Reading a nanobody interface, one trial at a time

The target is a STAS/SEC14 domain-containing protein from Xanthomonadales: MGEASFEVVGDVARFRLTGEQVLESAVQLIADAITRTKEAGLDKLLVDITGIRGIEPPGMSTRLWLMGEWARAGRGHVRTVLVVRREFIDPDRIGVIAGMNSGFISNVFETEPQALDWLLGIRGRDSSKPTSEP

The starting binder is a nanobody, numbered sequentially along its chain: DVQLVESGGGLVQPGGSLRLSCAASGDIFGIKTMGWYRQAPGKQRELVATITDNGDTNYADSVKGRFTISRDNAKNTVYLQMNSLRPEDTAVYYCNALVTISRNRMRMYWGQGTLVTVSS

A model of the two together, with the target as the first chain:
Amino acid sequence: MGEASFEVVGDVARFRLTGEQVLESAVQLIADAITRTKEAGLDKLLVDITGIRGIEPPGMSTRLWLMGEWARAGRGHVRTVLVVRREFIDPDRIGVIAGMNSGFISNVFETEPQALDWLLGIRGRDSSKPTSEP
Amino acid sequence: DVQLVESGGGLVQPGGSLRLSCAASGDIFGIKTMGWYRQAPGKQRELVATITDNGDTNYADSVKGRFTISRDNAKNTVYLQMNSLRPEDTAVYYCNALVTISRNRMRMYWGQGTLVTVSS
Repeated sequence: MGEASFEVVGDVARFRLTGEQVLESAVQLIADAITRTKEAGLDKLLVDITGIRGIEPPGMSTRLWLMGEWARAGRGHVRTVLVVRREFIDPDRIGVIAGMNSGFISNVFETEPQALDWLLGIRGRDSSKPTSEP
Repeated sequence: DVQLVESGGGLVQPGGSLRLSCAASGDIFGIKTMGWYRQAPGKQRELVATITDNGDTNYADSVKGRFTISRDNAKNTVYLQMNSLRPEDTAVYYCNALVTISRNRMRMYWGQGTLVTVSS
């Protein structure tokens, strides 16, 4: 049985999903977390799914589909970072790129500190210059 | 130390109505959002409706026009009026709330669920 938790610390929403999961259900739970982040008036979400079981790393067409679902949930308002096990990270980051092209501002990392650093980008240093990477 | 308790579930015929209630109690500094999820047998829990502290609502497409969410902020209570019920609405309905527990923290709490069965 899978478990899910949602909390806000400061201005960052945090959603953790653990245990046995079915892919389509996990995608929907993450979409719901994005929606709840926006409803809370927040624009930053960290999703930790390092503890899930029962899901194999998805193939490319599935990655494109799930990015579309999450883009629809956030409608460009929620920057979302995922913390995943290494096998879930596409080396070419095609899903991340496709999501950004659809208005889903996201990234993926193996550890929470890396994810928070990206999500908060400017907080730990004065990195006020926007980084526009075509 | 926040508890959510649902009530109002039961057996109803198709086309009937039920009203669910959920009261939050405990160490509550404030409640940002409240909502209802449901879980049918063999399926994952799905969002049904939410309501923010300023009254903005959101509904799943499958329930729009049939279900109405409301809240009583003085009682820390959320309601779900379910009209025109269908067999596919059969599920355990869970209340949740995003509760301010200290100045810099909010946490989502869940109730234990109330069963709604729609059957002839």

The target site combines a strand, Phe6 to Val9, with a helical surface bearing Arg36, Glu39 and Ala40. The binder's CDR3 pairs backbone to backbone along the strand, while CDR1 and CDR2 face the helix. All structures and effects here come from computation, not experiment. Mutations are in the binder, and each trial is judged against the current lead, initially the starting design.

What happens when CDR3's Arg107 changes to His? Computed binding drops sharply. The arginine forms a salt bridge with target Glu7, whereas the variant has no reliable pose. Histidine, shorter and mostly uncharged, may be a poor partner for that acid.

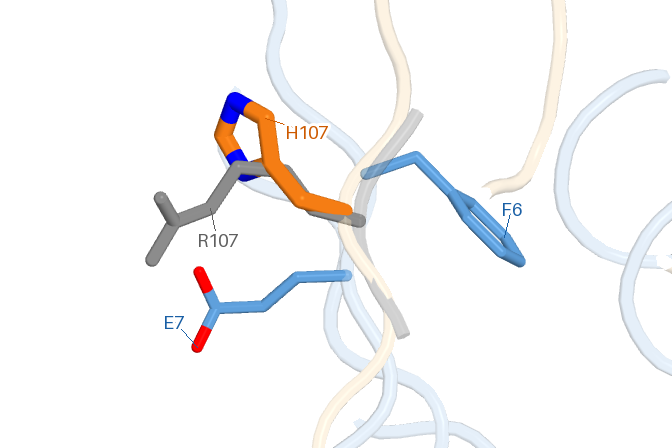
Arg107 to His overlaid near target Phe6 and Glu7, with the old side chain gray, the new orange and target residues blue. In every panel, a dashed line is a polar contact in that particular model; a bond that most other predictions lack is treated as absent in the text.

How about Arg105 to Thr with Met108 to Tyr, both in CDR3? The pair is predicted to impair binding severely. Arg105 also bridges to target Glu7, and Met108 packs against target Phe6 and Arg36. No convincing pose remains, and either the lost charge or the bulky ring could be responsible.

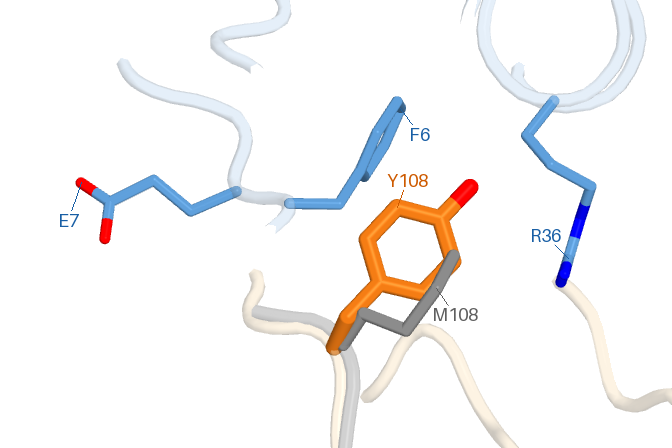
Met108 to Tyr overlaid near target Phe6, Glu7 and Arg36.

Suppose we combine Thr52 to Ser in CDR2 with Arg105 to His? This is expected to hurt. Thr52 only grazes target Glu39, while Arg105 has its salt bridge. The binder shifts pose, and neither replacement keeps a stable contact.

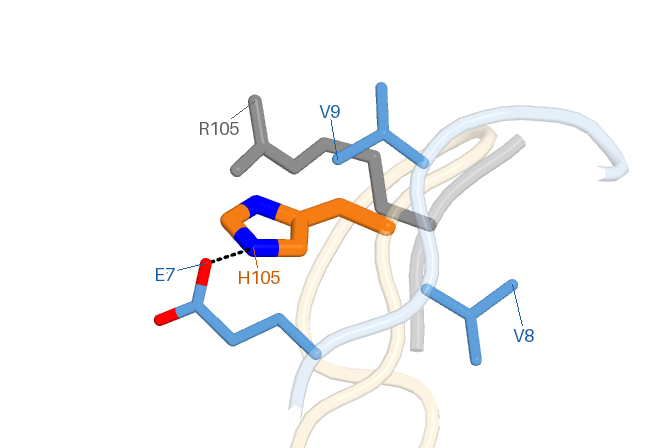
Arg105 to His beside target Glu7, Val8 and Val9.

What about Thr33 to Ser in CDR1 with Arg107 to Lys? Computed binding rises greatly, making this the current lead. Serine keeps the hydrogen bond to target Arg36 but gives up packing against Glu39. Lysine trades the salt bridge for light contact with target Phe6 and Glu7. These sparser contacts don't explain the gain.

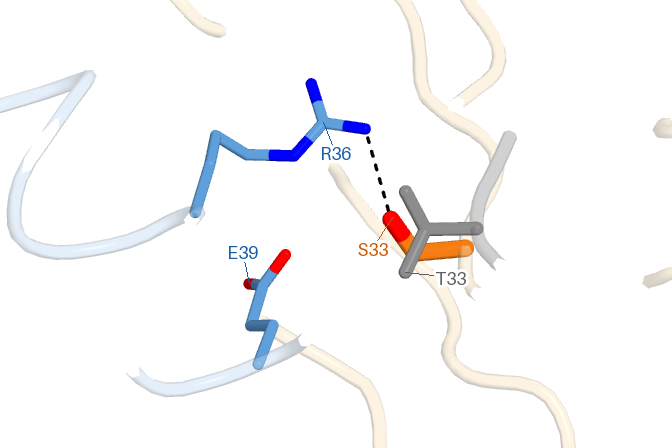
Thr33 to Ser beside target Arg36 and Glu39.

What does Asn104 to Gly do in CDR3? Computed binding holds about steady, so the lead stays. Glycine loses an additional hydrogen bond to target Gly10 but keeps the one between backbones, suggesting that the side chain is dispensable.

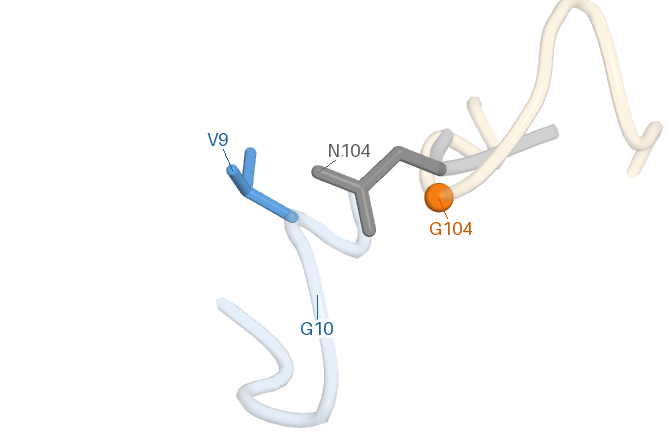
Asn104 to Gly beside target Val9 and Gly10.

And Thr50 to Gly in CDR2? It is expected to hurt badly. Threonine packs against target Arg36 and Glu39 and hydrogen bonds to the latter. Glycine has no side chain for either job, which may be why the pose becomes uncertain.

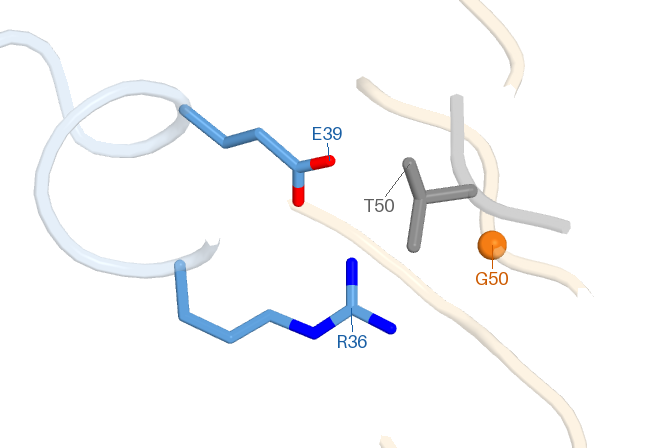
Thr50 to Gly beside target Arg36 and Glu39.

How does Asn58 to Trp in CDR2 fare with Leu98 to Asp in CDR3? Computed binding falls steeply. Asn58 brushes target Thr35 and Glu39, and Leu98 rests on target Phe6. No dependable pose emerges. Burying a charge against an aromatic ring is usually costly, but tryptophan's bulk could also matter.

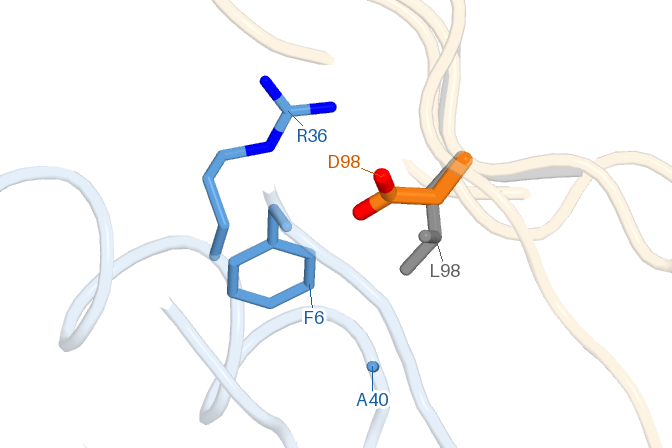
Leu98 to Asp overlaid near target Phe6, Arg36 and Ala40.

What if Leu98 to Asp comes with Gly35 to Ser in CDR1? Again the mutations are predicted to impair binding greatly, leaving no clear pose. Gly35 lies just within reach of target Arg36. The shared aspartate is a suspect, though it is never tested alone.

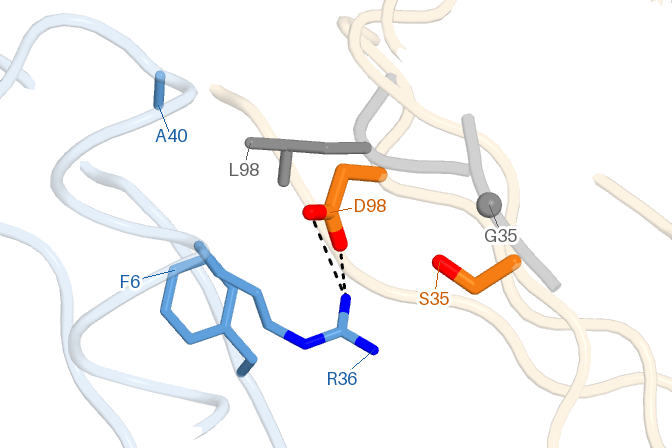
Leu98 to Asp and Gly35 to Ser near target Phe6, Arg36 and Ala40.

And Gly35 to Ser with Leu98 to Pro? Computed binding goes far down, with no trustworthy pose. Proline lacks leucine's reach toward target Phe6 and constrains the backbone, while serine may crowd the space glycine leaves.

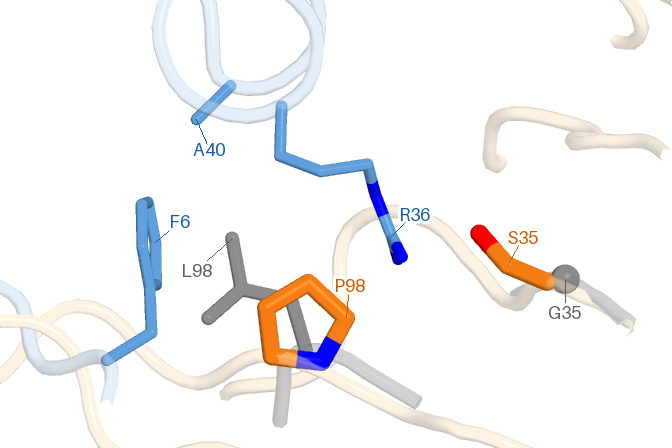
Leu98 to Pro and Gly35 to Ser overlaid near target Phe6, Arg36 and Ala40.

What follows from Thr50 to Val with Leu98 to Phe? They are expected to hurt considerably, and the pose is unresolved. Valine mimics threonine's shape but cannot hydrogen bond to target Glu39. Phenylalanine stays hydrophobic but may be too large beside target Phe6.

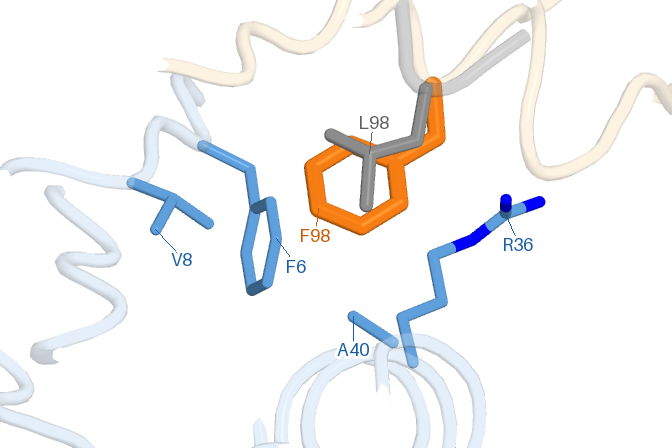
Leu98 to Phe beside target Phe6, Val8, Arg36 and Ala40.

Where do Ser33 to Pro and Arg105 to Gln take us? To much lower computed binding and no settled pose. Proline lacks the hydroxyl that serine can offer target Arg36, and glutamine cannot form a salt bridge with Glu7. Either loss might suffice.

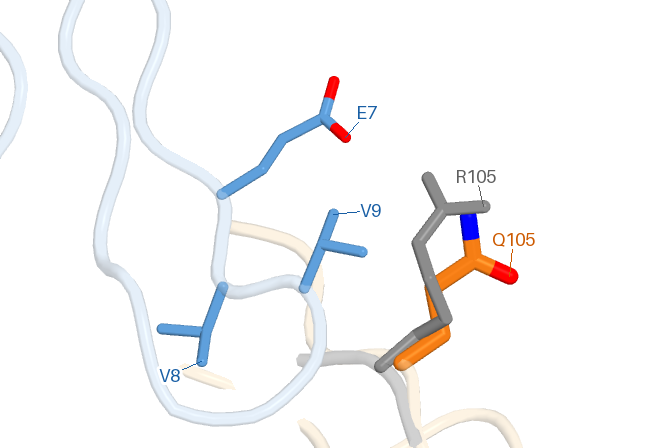
Arg105 to Gln overlaid near target Glu7, Val8 and Val9.

What of Ser33 to Thr with Arg105 to Tyr? This is predicted to impair binding heavily, with no credible pose. Threonine bonds to target Arg36 in the starting design, which casts suspicion on the uncharged tyrosine facing Glu7, though the mutations aren't separated.

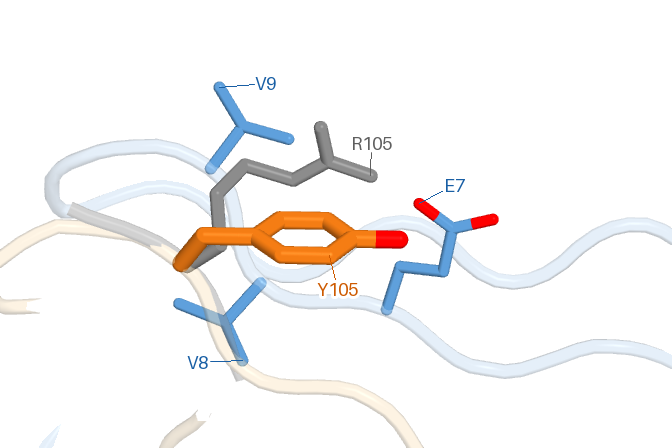
Arg105 to Tyr overlaid near target Glu7, Val8 and Val9.

Suppose CDR3's Met106 and Met108 both change to Leu? Computed binding plunges. The methionines pack against target Val8 and Phe6, respectively, and pair with their backbones. The binder now sits elsewhere, with Leu106 skimming target Met60 and Leu64, and Leu108 against Ile94 and Ile97. Branched leucine may fit the strand less readily than flexible methionine.

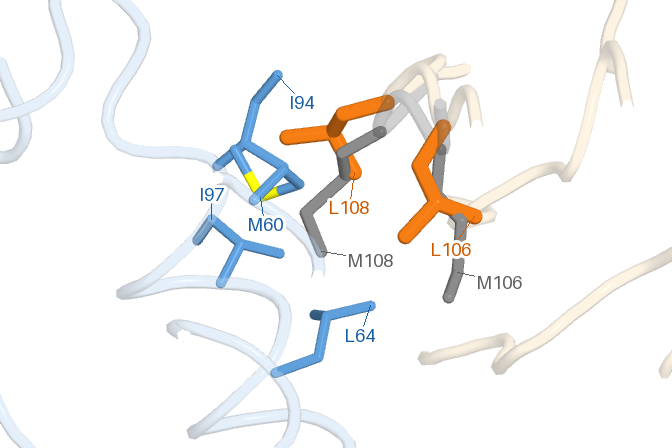
Met106 to Leu and Met108 to Leu near target Met60, Leu64, Ile94 and Ile97, with the old binder overlaid on the new pose.

What does Arg105 to Leu do alone? It is expected to hurt greatly. The salt bridge to target Glu7 gives way to faint contact with Val8 and Val9. Binder Leu98 gains packing against target Ala40, but binder Met108 loses its backbone bond to Phe6. The bridge may therefore help hold CDR3 along the strand.

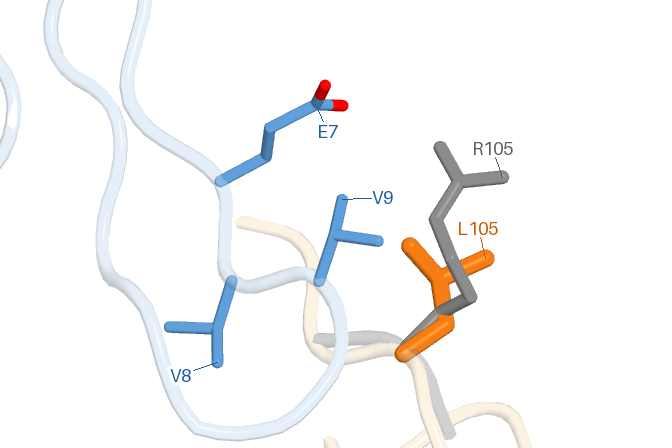
Arg105 to Leu beside target Glu7, Val8 and Val9.

How about Met34 to Tyr in CDR1? It is predicted to improve binding and becomes the current lead. Both residues make only marginal contact with target Arg36, so the contacts offer no explanation. This position usually faces the nanobody's core, where tyrosine might support the loop.

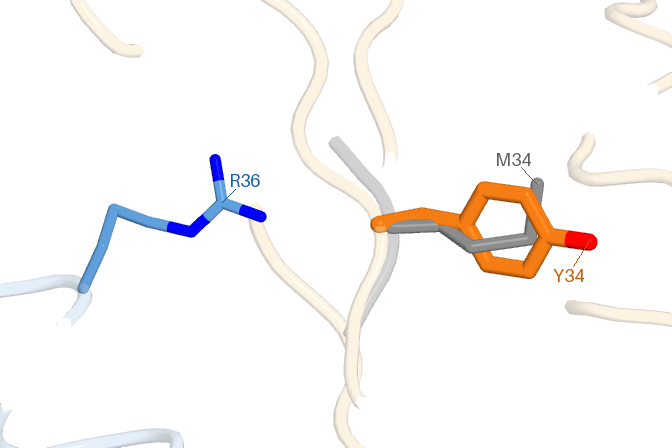
Met34 to Tyr near target Arg36.

What comes of Tyr34 to Lys with Asn104 to Arg? Computed binding goes down substantially. Lys34 still grazes target Arg36 and Arg104 keeps the backbone bond to Gly10, but binder Lys107 stops packing against target Glu7. Either new charge could be disturbing the loops.

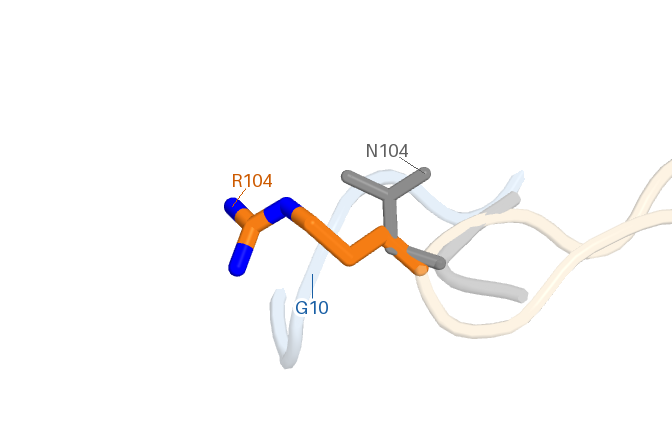
Asn104 to Arg beside target Gly10.

What if Lys107 returns to Arg? Computed binding is essentially unchanged, and the lead keeps lysine. Packing against target Glu7 becomes a salt bridge without evident benefit. This suggests that Ser33 supplies the earlier paired gain, although Tyr34 is now present too.

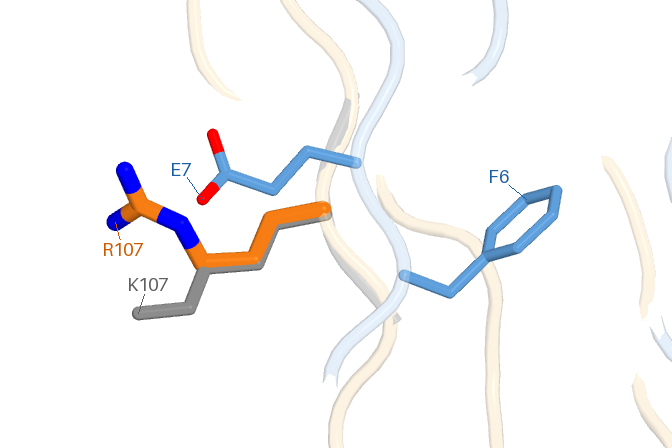
Lys107 to Arg beside target Phe6 and Glu7.

And Tyr34 to Met with Thr50 to Glu? The combination is expected to hurt severely, and no firm pose is found. Met34 merely restores the previous lead, so glutamate is the likely cause. It replaces threonine's hydrogen bond to target Glu39 with a probably repulsive charge.

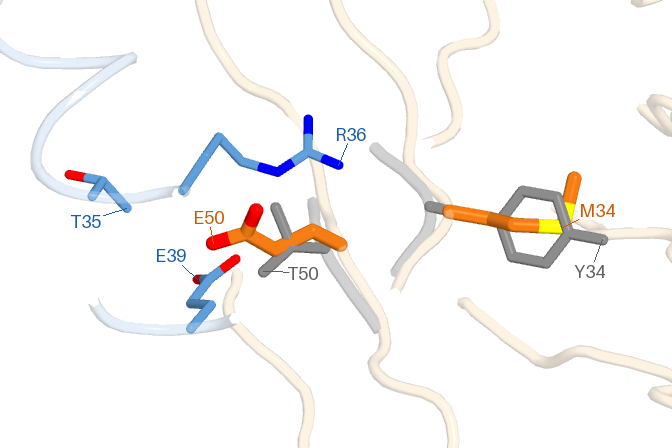
Thr50 to Glu and Tyr34 to Met overlaid near target Thr35, Arg36 and Glu39.

The best design overall carries Thr33 to Ser, Met34 to Tyr and Arg107 to Lys, and is predicted to bind far better than the start: DVQLVESGGGLVQPGGSLRLSCAASGDIFGIKSYGWYRQAPGKQRELVATITDNGDTNYADSVKGRFTISRDNAKNTVYLQMNSLRPEDTAVYYCNALVTISRNRMKMYWGQGTLVTVSS

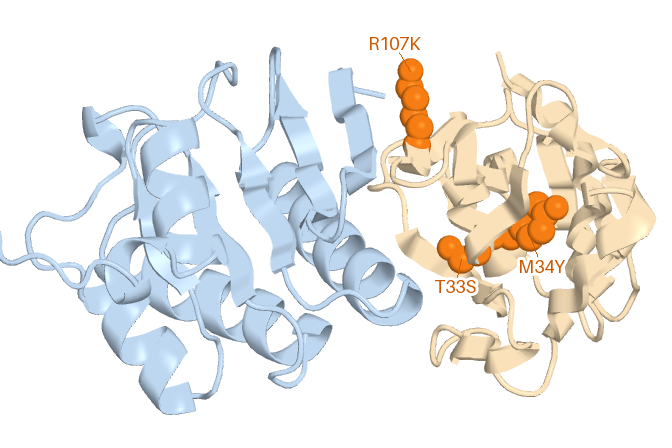
The final complex, target pale blue and binder pale orange, with the mutated side chains as orange spheres.

So what does this target want? Along its strand, the predictions favor backbone pairing from binder positions 104, 106 and 108. They favor arginine at 105 and lysine or arginine at 107 facing target Glu7, with Leu98, Met106 and Met108 covering target Phe6 and Val8.

At the helix, they favor polar partners: binder Ser33, Tyr37 and Asn96 hydrogen bond to target Arg36, and binder Thr50 and Asn58 to target Glu39. Tyrosine is preferred at binder position 34, despite little direct contact.

The predictions argue against removing the positive charge at 105 or 107, or stripping Thr50 of its side chain or making it acidic. Replacing Leu98 or the CDR3 methionines also looks risky, though that evidence comes only from paired mutations.